# Designing a nanobody against a KfrA DNA-binding domain

The target is a protein containing a KfrA N-terminal DNA-binding domain, and the sequence used may be just one domain of it.

Target sequence: MQRVDRLRGLVSVQQEIRVREGLPVRFSARHVAAGLGAELSKGRSAKAPGAALEMIRSWHEHGRIQRDGTLDGIPAWRKAG

The binder is a nanobody (VHH) of 116 residues. Each chain is numbered sequentially, without an antibody numbering scheme.

Starting design: QVQLVESGGGLVQPRGSLRLSCAASGFPFELIAMSWYRQAPGKEREMVSTISDDGSSTNYSDSVKGRFTISRDNAKNTVYLHMNSLKPEDTAVYYCNAGKFPNFPWGQGTQVTVSS

Structure prediction before any mutation:
């Protein structure tokens, strides 16, 4: 299984792909949480901040993103390749 | 799930010291800046101090600068607030949060009471 178990049942693989594809070239966890807010039902939006950070950790561990300084005082990232 | 548990508050005399702790879980703590906030009765919650994800940058509100020190231990998923030279006006419930991140969940806070 390629997904991180801590996201199981919250976000589908297709939702995760849409969130990642919708990000600007340089982004932070705030951008990811906003994308997740658009994908999650109204009653589940409170889980968006934690899920965003878990996605970033997973993407970084799998070489999909790399650190690119900070944006607005929090870590910034860019898509690799 | 995201959880923040503040501790270390209590009753202290003026000019006393306290060390607050915030235990974080349910998210990769090392990837986000953390802040301490406080809320006195009848007042809005206000930011006290912020520390960057790796601890290399810190900021303080003018009201606590020189008296409070923020720190973090990413191996223990914990952020601290060391408070010196406490004054009655520091009396408040203290919270930690990733407040630069909208809608981040809040903990219950820890009460600090400085006797008059």
């Amino acid at each position: 299984m390629q997904r991180v178990d801590r996201l199981r049942g919250l976000v589908s693989v297709q939702q995760e792909i849409r969130v990642r594809e919708g990000l600007p070239v340089r982004f932070s966890a705030r951008h990811v949480a906003a994308g997740l807010g658009a994908e999650l039902s109204k009653g589940r939006s409170a889980k968006a901040p934690g899920a965003a950070l878990e996605m970033i950790r997973s993407w970084h561990e799998h070489g999909r993103i790399q650190r690119d300084g900070t944006l607005d005082g929090i870590p910034a990232w860019r898509k690799a390749g | 799930q995201v959880q923040l548990v503040e501790s270390g508050g209590g009753l202290v005399q003026p000019r006393g010291s306290l060390r607050l702790s915030c235990a974080a879980s349910g998210f990769p703590f090392e990837l986000i800046a953390m802040s301490w906030y406080r809320q006195a009765p009848g007042k809005e919650r206000e930011m006290v101090s912020t520390i960057s994800d790796d601890g290399s940058s810190t900021n303080y509100s003018d009201s606590v600068k020189g008296r409070f020190t923020i720190s973090r231990d990413n191996a223990k998923n914990t952020v601290y607030l060391h408070m010196n030279s406490l004054k009655p006006e520091d009396t408040a419930v203290y919270y930690c949060n990733a407040g630069k991140f909208p809608n981040f969940p809040w903990g219950q806070g820890t009460q600090v009471t400085v006797s008059s």

The site on the target combines helical residues, including A29, R30, A33, P49, L53, E54 and R57, with strand residues R67, I74, P75 and W77. The nanobody meets it with all three binding loops: F27, P28, L31 and I32 in CDR1, D53 in CDR2, and K100, F101, P102 and F104 in CDR3.

All structures here are computed, and every verdict on binding comes from scoring a predicted interface rather than from measurement. Each mutant adds one substitution to the running best and is compared with it.

## N103G

N103, in the binder's CDR3, only grazes target P49. Replacing it with glycine increases predicted affinity, and the mutant becomes the running best. G103 still just brushes P49, but binder F101 gains a contact with target I74 while binder P102 loses one with target R30. Glycine allows unusual backbone angles, which may let the loop settle differently.

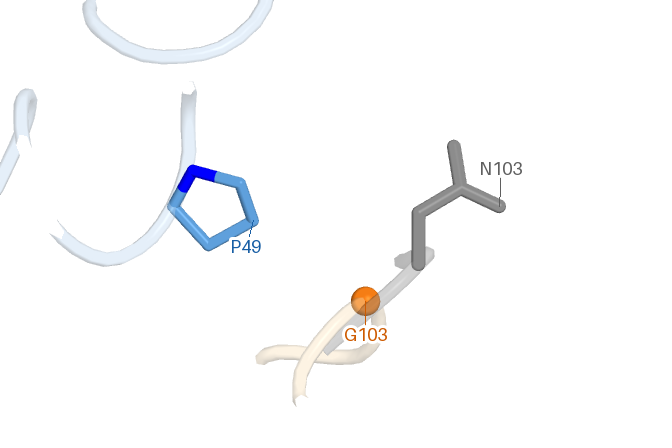
N103G near target P49, with the old side chain in gray, the new one in orange and target residues in blue. The close-ups each come from a single predicted structure, whose polar contacts are dashed; the text counts only contacts that most of the models share.

## F104E

The next CDR3 residue, F104, rests against target P49 and L53. With glutamate here, the mutant is far inferior by the score and has no reliable modelled pose. A likely reason is that this nonpolar patch suits a hydrophobic ring and offers nothing to compensate a charge.

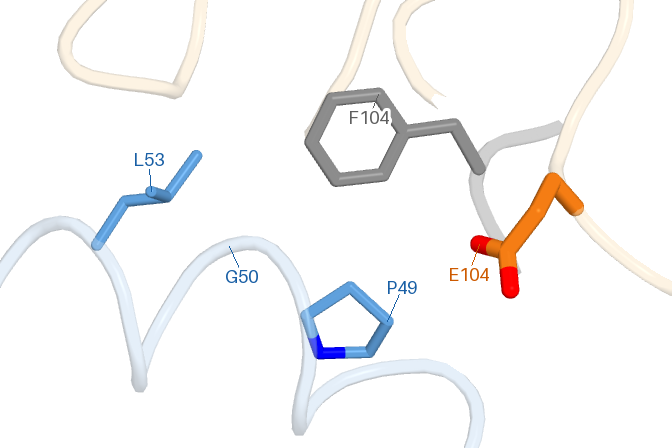
F104E overlaid on the earlier design's pose, with target P49, G50 and L53.

## P28L

In CDR1, the binder's P28 lies against target L53, E54 and R57. Substituting leucine is predicted to destabilize the complex greatly, and no convincing placement emerges. Leucine is also nonpolar, so proline's compact ring, or its restraint on the backbone, is probably what matters.

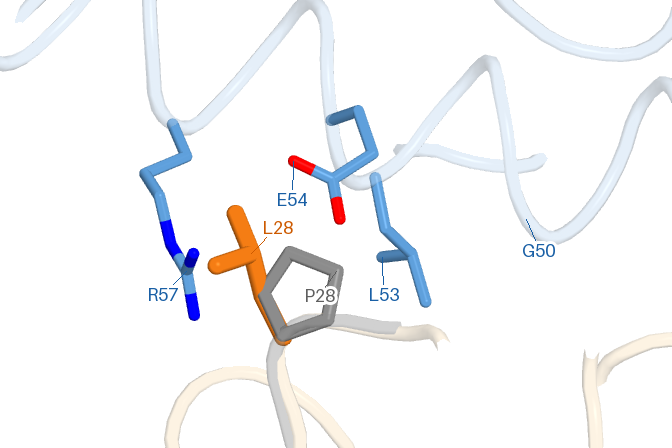
P28L superimposed on the earlier design's pose, beside target G50, L53, E54 and R57.

## F104Y

Tyrosine adds just a hydroxyl to binder F104, the ring that touches target P49 and L53. Predicted affinity decreases sharply, and the binding pose becomes uncertain. Together with F104E, this suggests that the position tolerates little polarity or extra length, even when the ring is kept.

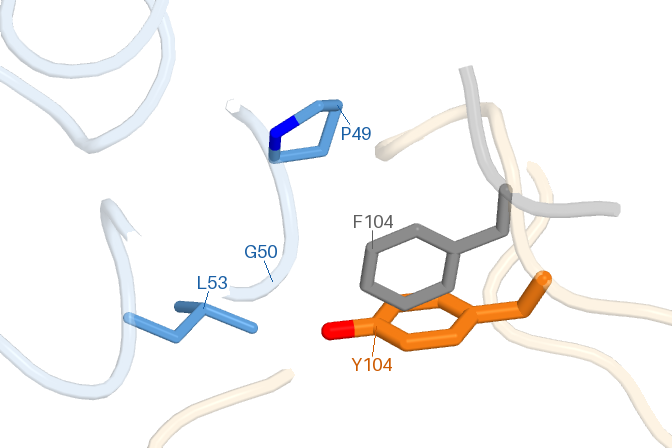
F104Y with target P49, G50 and L53.

## G99N

Binder G99, in CDR3, has no consistent contact with the target. Asparagine at this position is predicted to stabilize the complex and is carried forward alongside N103G. N99 lightly brushes target G73 and I74, while binder F101 gives up its contact with I74. Such faint contacts do not clearly explain the gain.

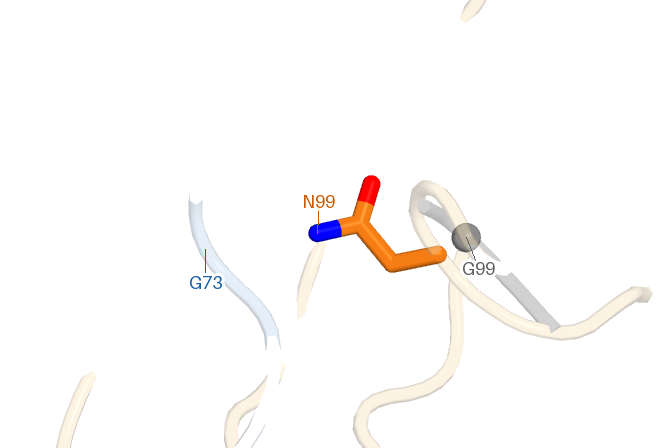
G99N next to target G73.

## K100H

The binder's K100 in CDR3 hydrogen-bonds through its backbone to target R30 and lies against target I74. The histidine mutant is inferior by the score. The hydrogen bond survives, but the I74 contact does not. Histidine is shorter, stiffer and mostly neutral, so it may lack lysine's reach or its charge.

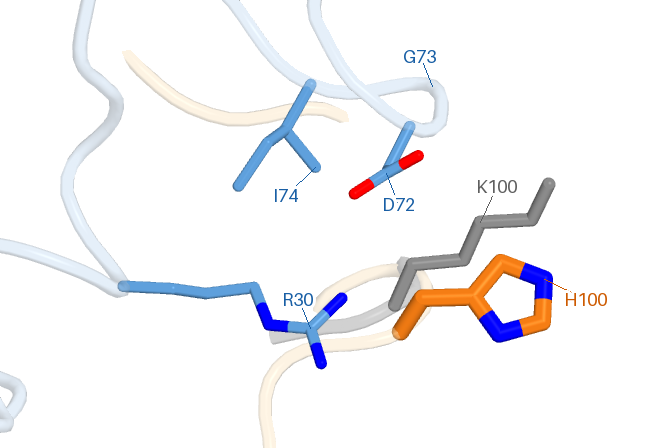
K100H among target R30, D72, G73 and I74.

## F101S

F101 is the binder's most widely connected CDR3 residue, touching target A29, R30, A33, P49 and L53. Shrinking it to serine causes a large decrease in predicted affinity and leaves no dependable pose. A small polar side chain presumably cannot cover the largely nonpolar surface that the ring occupies.

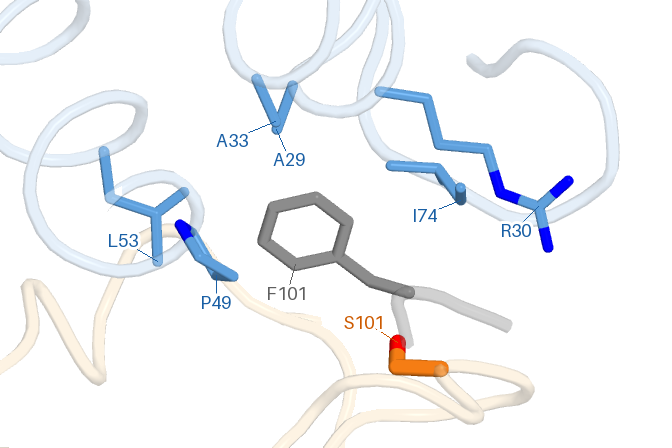
F101S placed on the earlier design's pose, with target A29, R30, A33, P49, L53 and I74.

## L31I

In the running best, CDR1 residue L31 sits against target I56, R57 and W77. Its isomer isoleucine is predicted to destabilize the complex. I31 keeps I56 and W77 but trades R57 for target L53. Isoleucine branches closer to the backbone, so the result points to shape mattering as well as hydrophobicity.

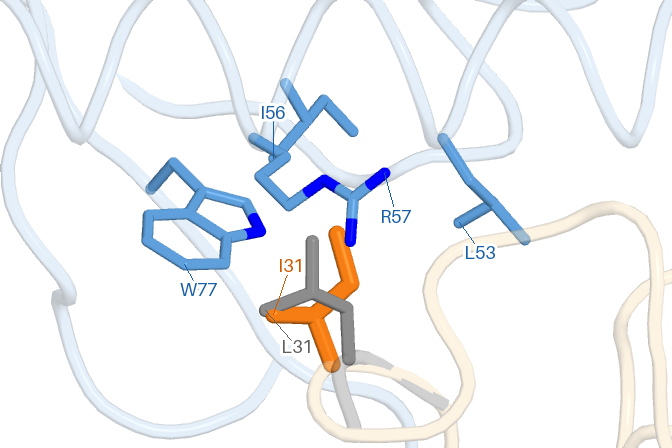
L31I with target L53, I56, R57 and W77.

## P28N

Asparagine puts a small polar side chain in place of binder P28, which contacts target L53, E54 and R57. By the score this mutant is far inferior, and its position on the target cannot be modelled with confidence. Polar and nonpolar replacements fare alike, supporting the inference that proline's own geometry shapes CDR1 for this helix.

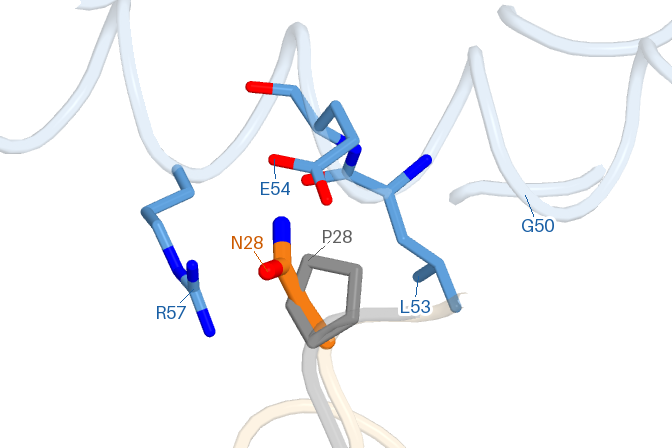
P28N overlaid on the earlier design's pose, near target G50, L53, E54 and R57.

## K100Q

Glutamine is a flexible, uncharged replacement for binder K100, with its backbone hydrogen bond to target R30 and its contact with target I74. Predicted affinity decreases steeply. Q100 retains both interactions, so the contacts do not account for the loss. Lysine's positive charge may matter, perhaps through nearby target D72, although no salt bridge is seen.

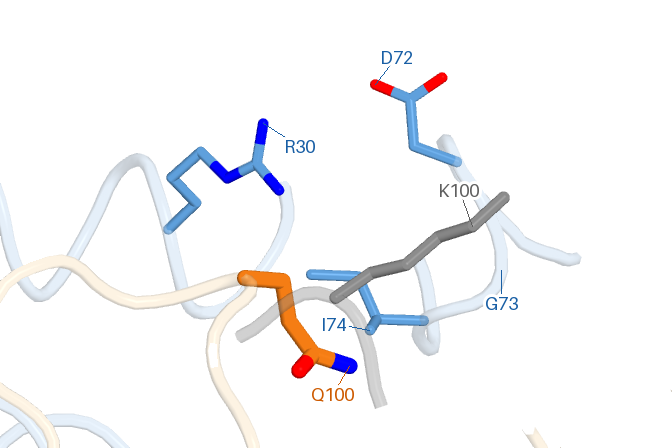
K100Q beside target R30, D72, G73 and I74.

## A33G

The binder's own A33, in CDR1, makes only glancing contact with target G73 and P75. Removing its methyl group is predicted to stabilize the complex greatly, and A33G joins N103G and G99N in the running best. G33 has no persistent target contact, so the benefit is probably indirect. Extra room or backbone freedom may help neighboring residues fit.

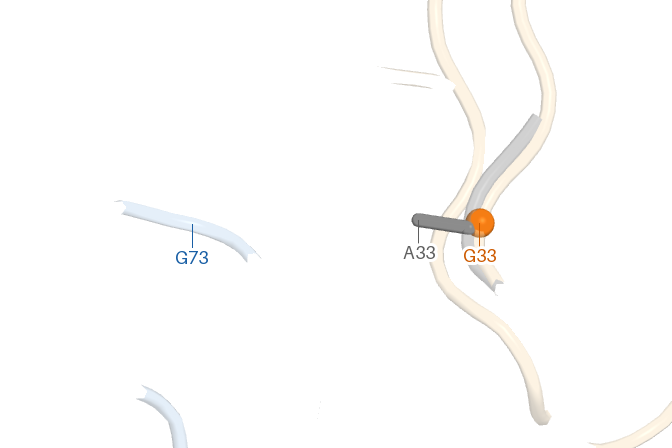
Binder substitution A33G near target G73.

## F101D

Aspartate introduces a negative charge at binder F101, whose ring spans target A29, R30, A33, P49 and L53. The mutant is far inferior by the score. D101 holds no lasting contact, and binder P102, which is back against target R30 in the running best, loses that contact too. Even with an arginine nearby, a short charged side chain seems a poor match for this surface.

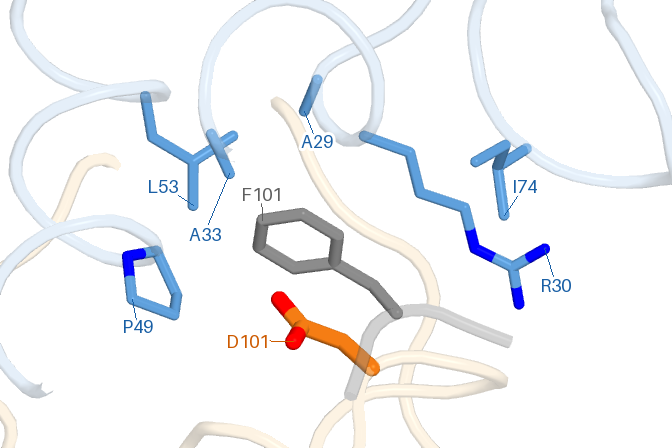
F101D with target A29, R30, A33, P49, L53 and I74.

## K100Y

Binder K100 now touches target G73 as well as I74 and keeps its backbone hydrogen bond to target R30. Tyrosine here brings a large decrease in predicted affinity. Y100 retains the hydrogen bond and I74 but not G73. Elsewhere, binder E30 loses a salt bridge with target R57, and binder F101 comes away from target L53. The bulky ring may shift the interface, and like histidine and glutamine it lacks lysine's full positive charge.

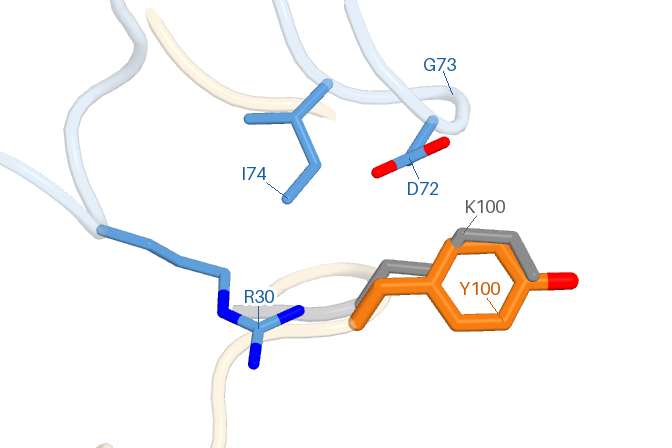
K100Y among target R30, D72, G73 and I74.

## L31G

Glycine removes the side chain of binder L31, which now lies against target R57 and W77. This substitution is predicted to destabilize the complex severely. G31 merely skims target L53 and P75, and binder F101 loses its contact with L53. The drop is larger than with isoleucine, consistent with a space that needs nonpolar bulk of the proper shape.

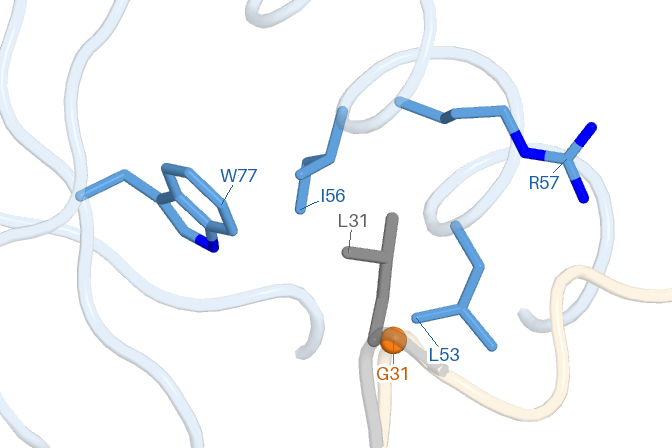
L31G beside target L53, I56, R57 and W77.

## F101Q

Glutamine offers a longer, neutral polar side chain where binder F101 meets target A29, R30, A33, P49 and L53. Predicted affinity decreases. Q101 still touches A29 and R30 and forms a hydrogen bond to the R30 backbone, but the other contacts vanish, as does that of binder P102 with R30. This partial fit may explain why the loss is milder than with serine or aspartate.

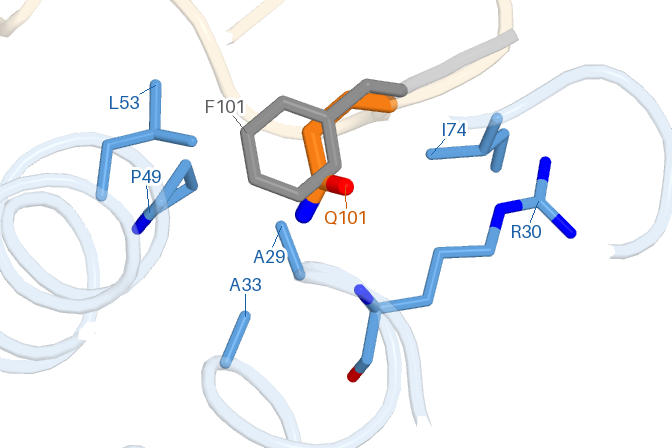
F101Q with target A29, R30, A33, P49, L53 and I74.

## F27T

In CDR1, binder F27 leans on target L53. With threonine in its place, the mutant is inferior by the score. T27 moves its contact to target G50 and hydrogen-bonds to that residue's backbone, while binder P102 loses target R30. As with F101Q, a new hydrogen bond apparently does not repay the loss of aromatic packing.

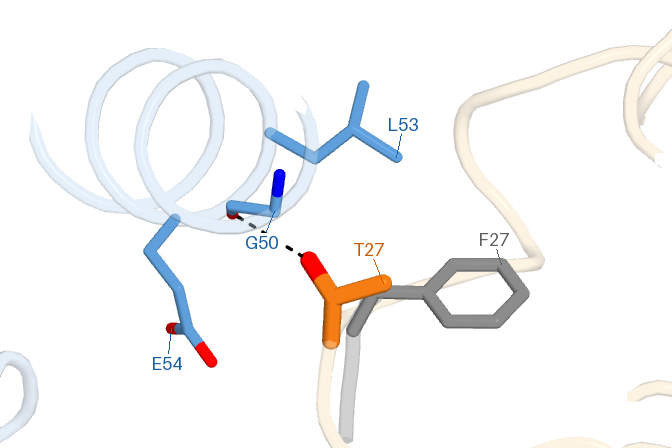
F27T near target G50, L53 and E54.

## G26Y

Binder G26, at the edge of CDR1, has only faint contact with target R6 and E54. Changing it to tyrosine leaves predicted affinity about the same, so the running best stays as it is. Y26 settles against R6, but binder F27 loses its contact with target L53. The two effects may roughly cancel.

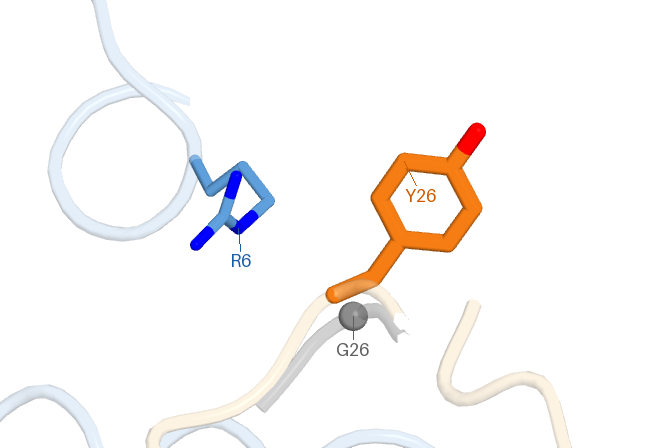
G26Y next to target R6.

## D53Q

The binder's D53, in CDR2, forms a salt bridge with target R67 and touches target P75. Glutamine is predicted to destabilize the complex. Q53 keeps P75 but loses the salt bridge, and binder F101 and F104 both lose contact with target L53. The charge pair may therefore help position the whole nanobody.

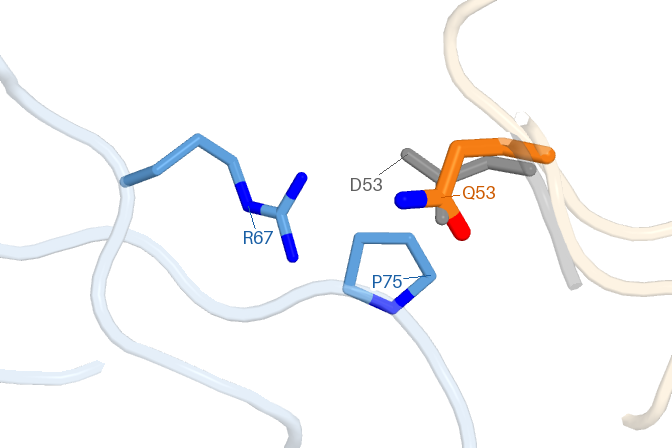
D53Q with target R67 and P75.

## The final design

The best design overall carries A33G, G99N and N103G. It is far superior to the start by the score, and its interface is predicted with confidence.

Final design: QVQLVESGGGLVQPRGSLRLSCAASGFPFELIGMSWYRQAPGKEREMVSTISDDGSSTNYSDSVKGRFTISRDNAKNTVYLHMNSLKPEDTAVYYCNANKFPGFPWGQGTQVTVSS

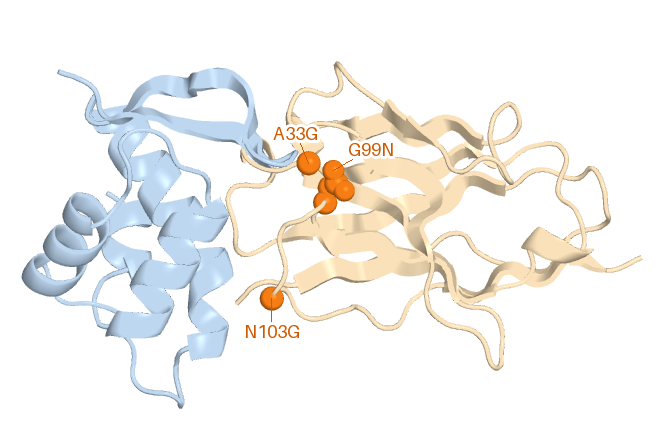
The whole final complex, with the target in pale blue, the binder in pale orange and side chains that differ from the start as orange spheres.

## What this target wants from a binder

The predictions favor nonpolar coverage of the target's helical surface around L53, which binder F27, P28, I32, F101 and F104 all touch. Phenylalanine is preferred at binder positions 27, 101 and 104, proline at 28, and leucine at 31, against target R57 and W77.

Around this core, the models favor an acidic side chain at binder position 53, facing target R67, and lysine at binder position 100, beside target G73 and I74. Binder E30 pairs with target R57 and binder P102 rests on target R30, though neither is tested by substitution, and nor is binder I32.

The predicted gains come at binder positions with little direct contact: glycine at 33 and 103, and asparagine at 99. The predictions argue against putting polar or charged groups in place of the contacting phenylalanines, replacing binder P28, or removing the charges of binder D53 and K100. Even swaps as conservative as F104Y and L31I lower predicted affinity.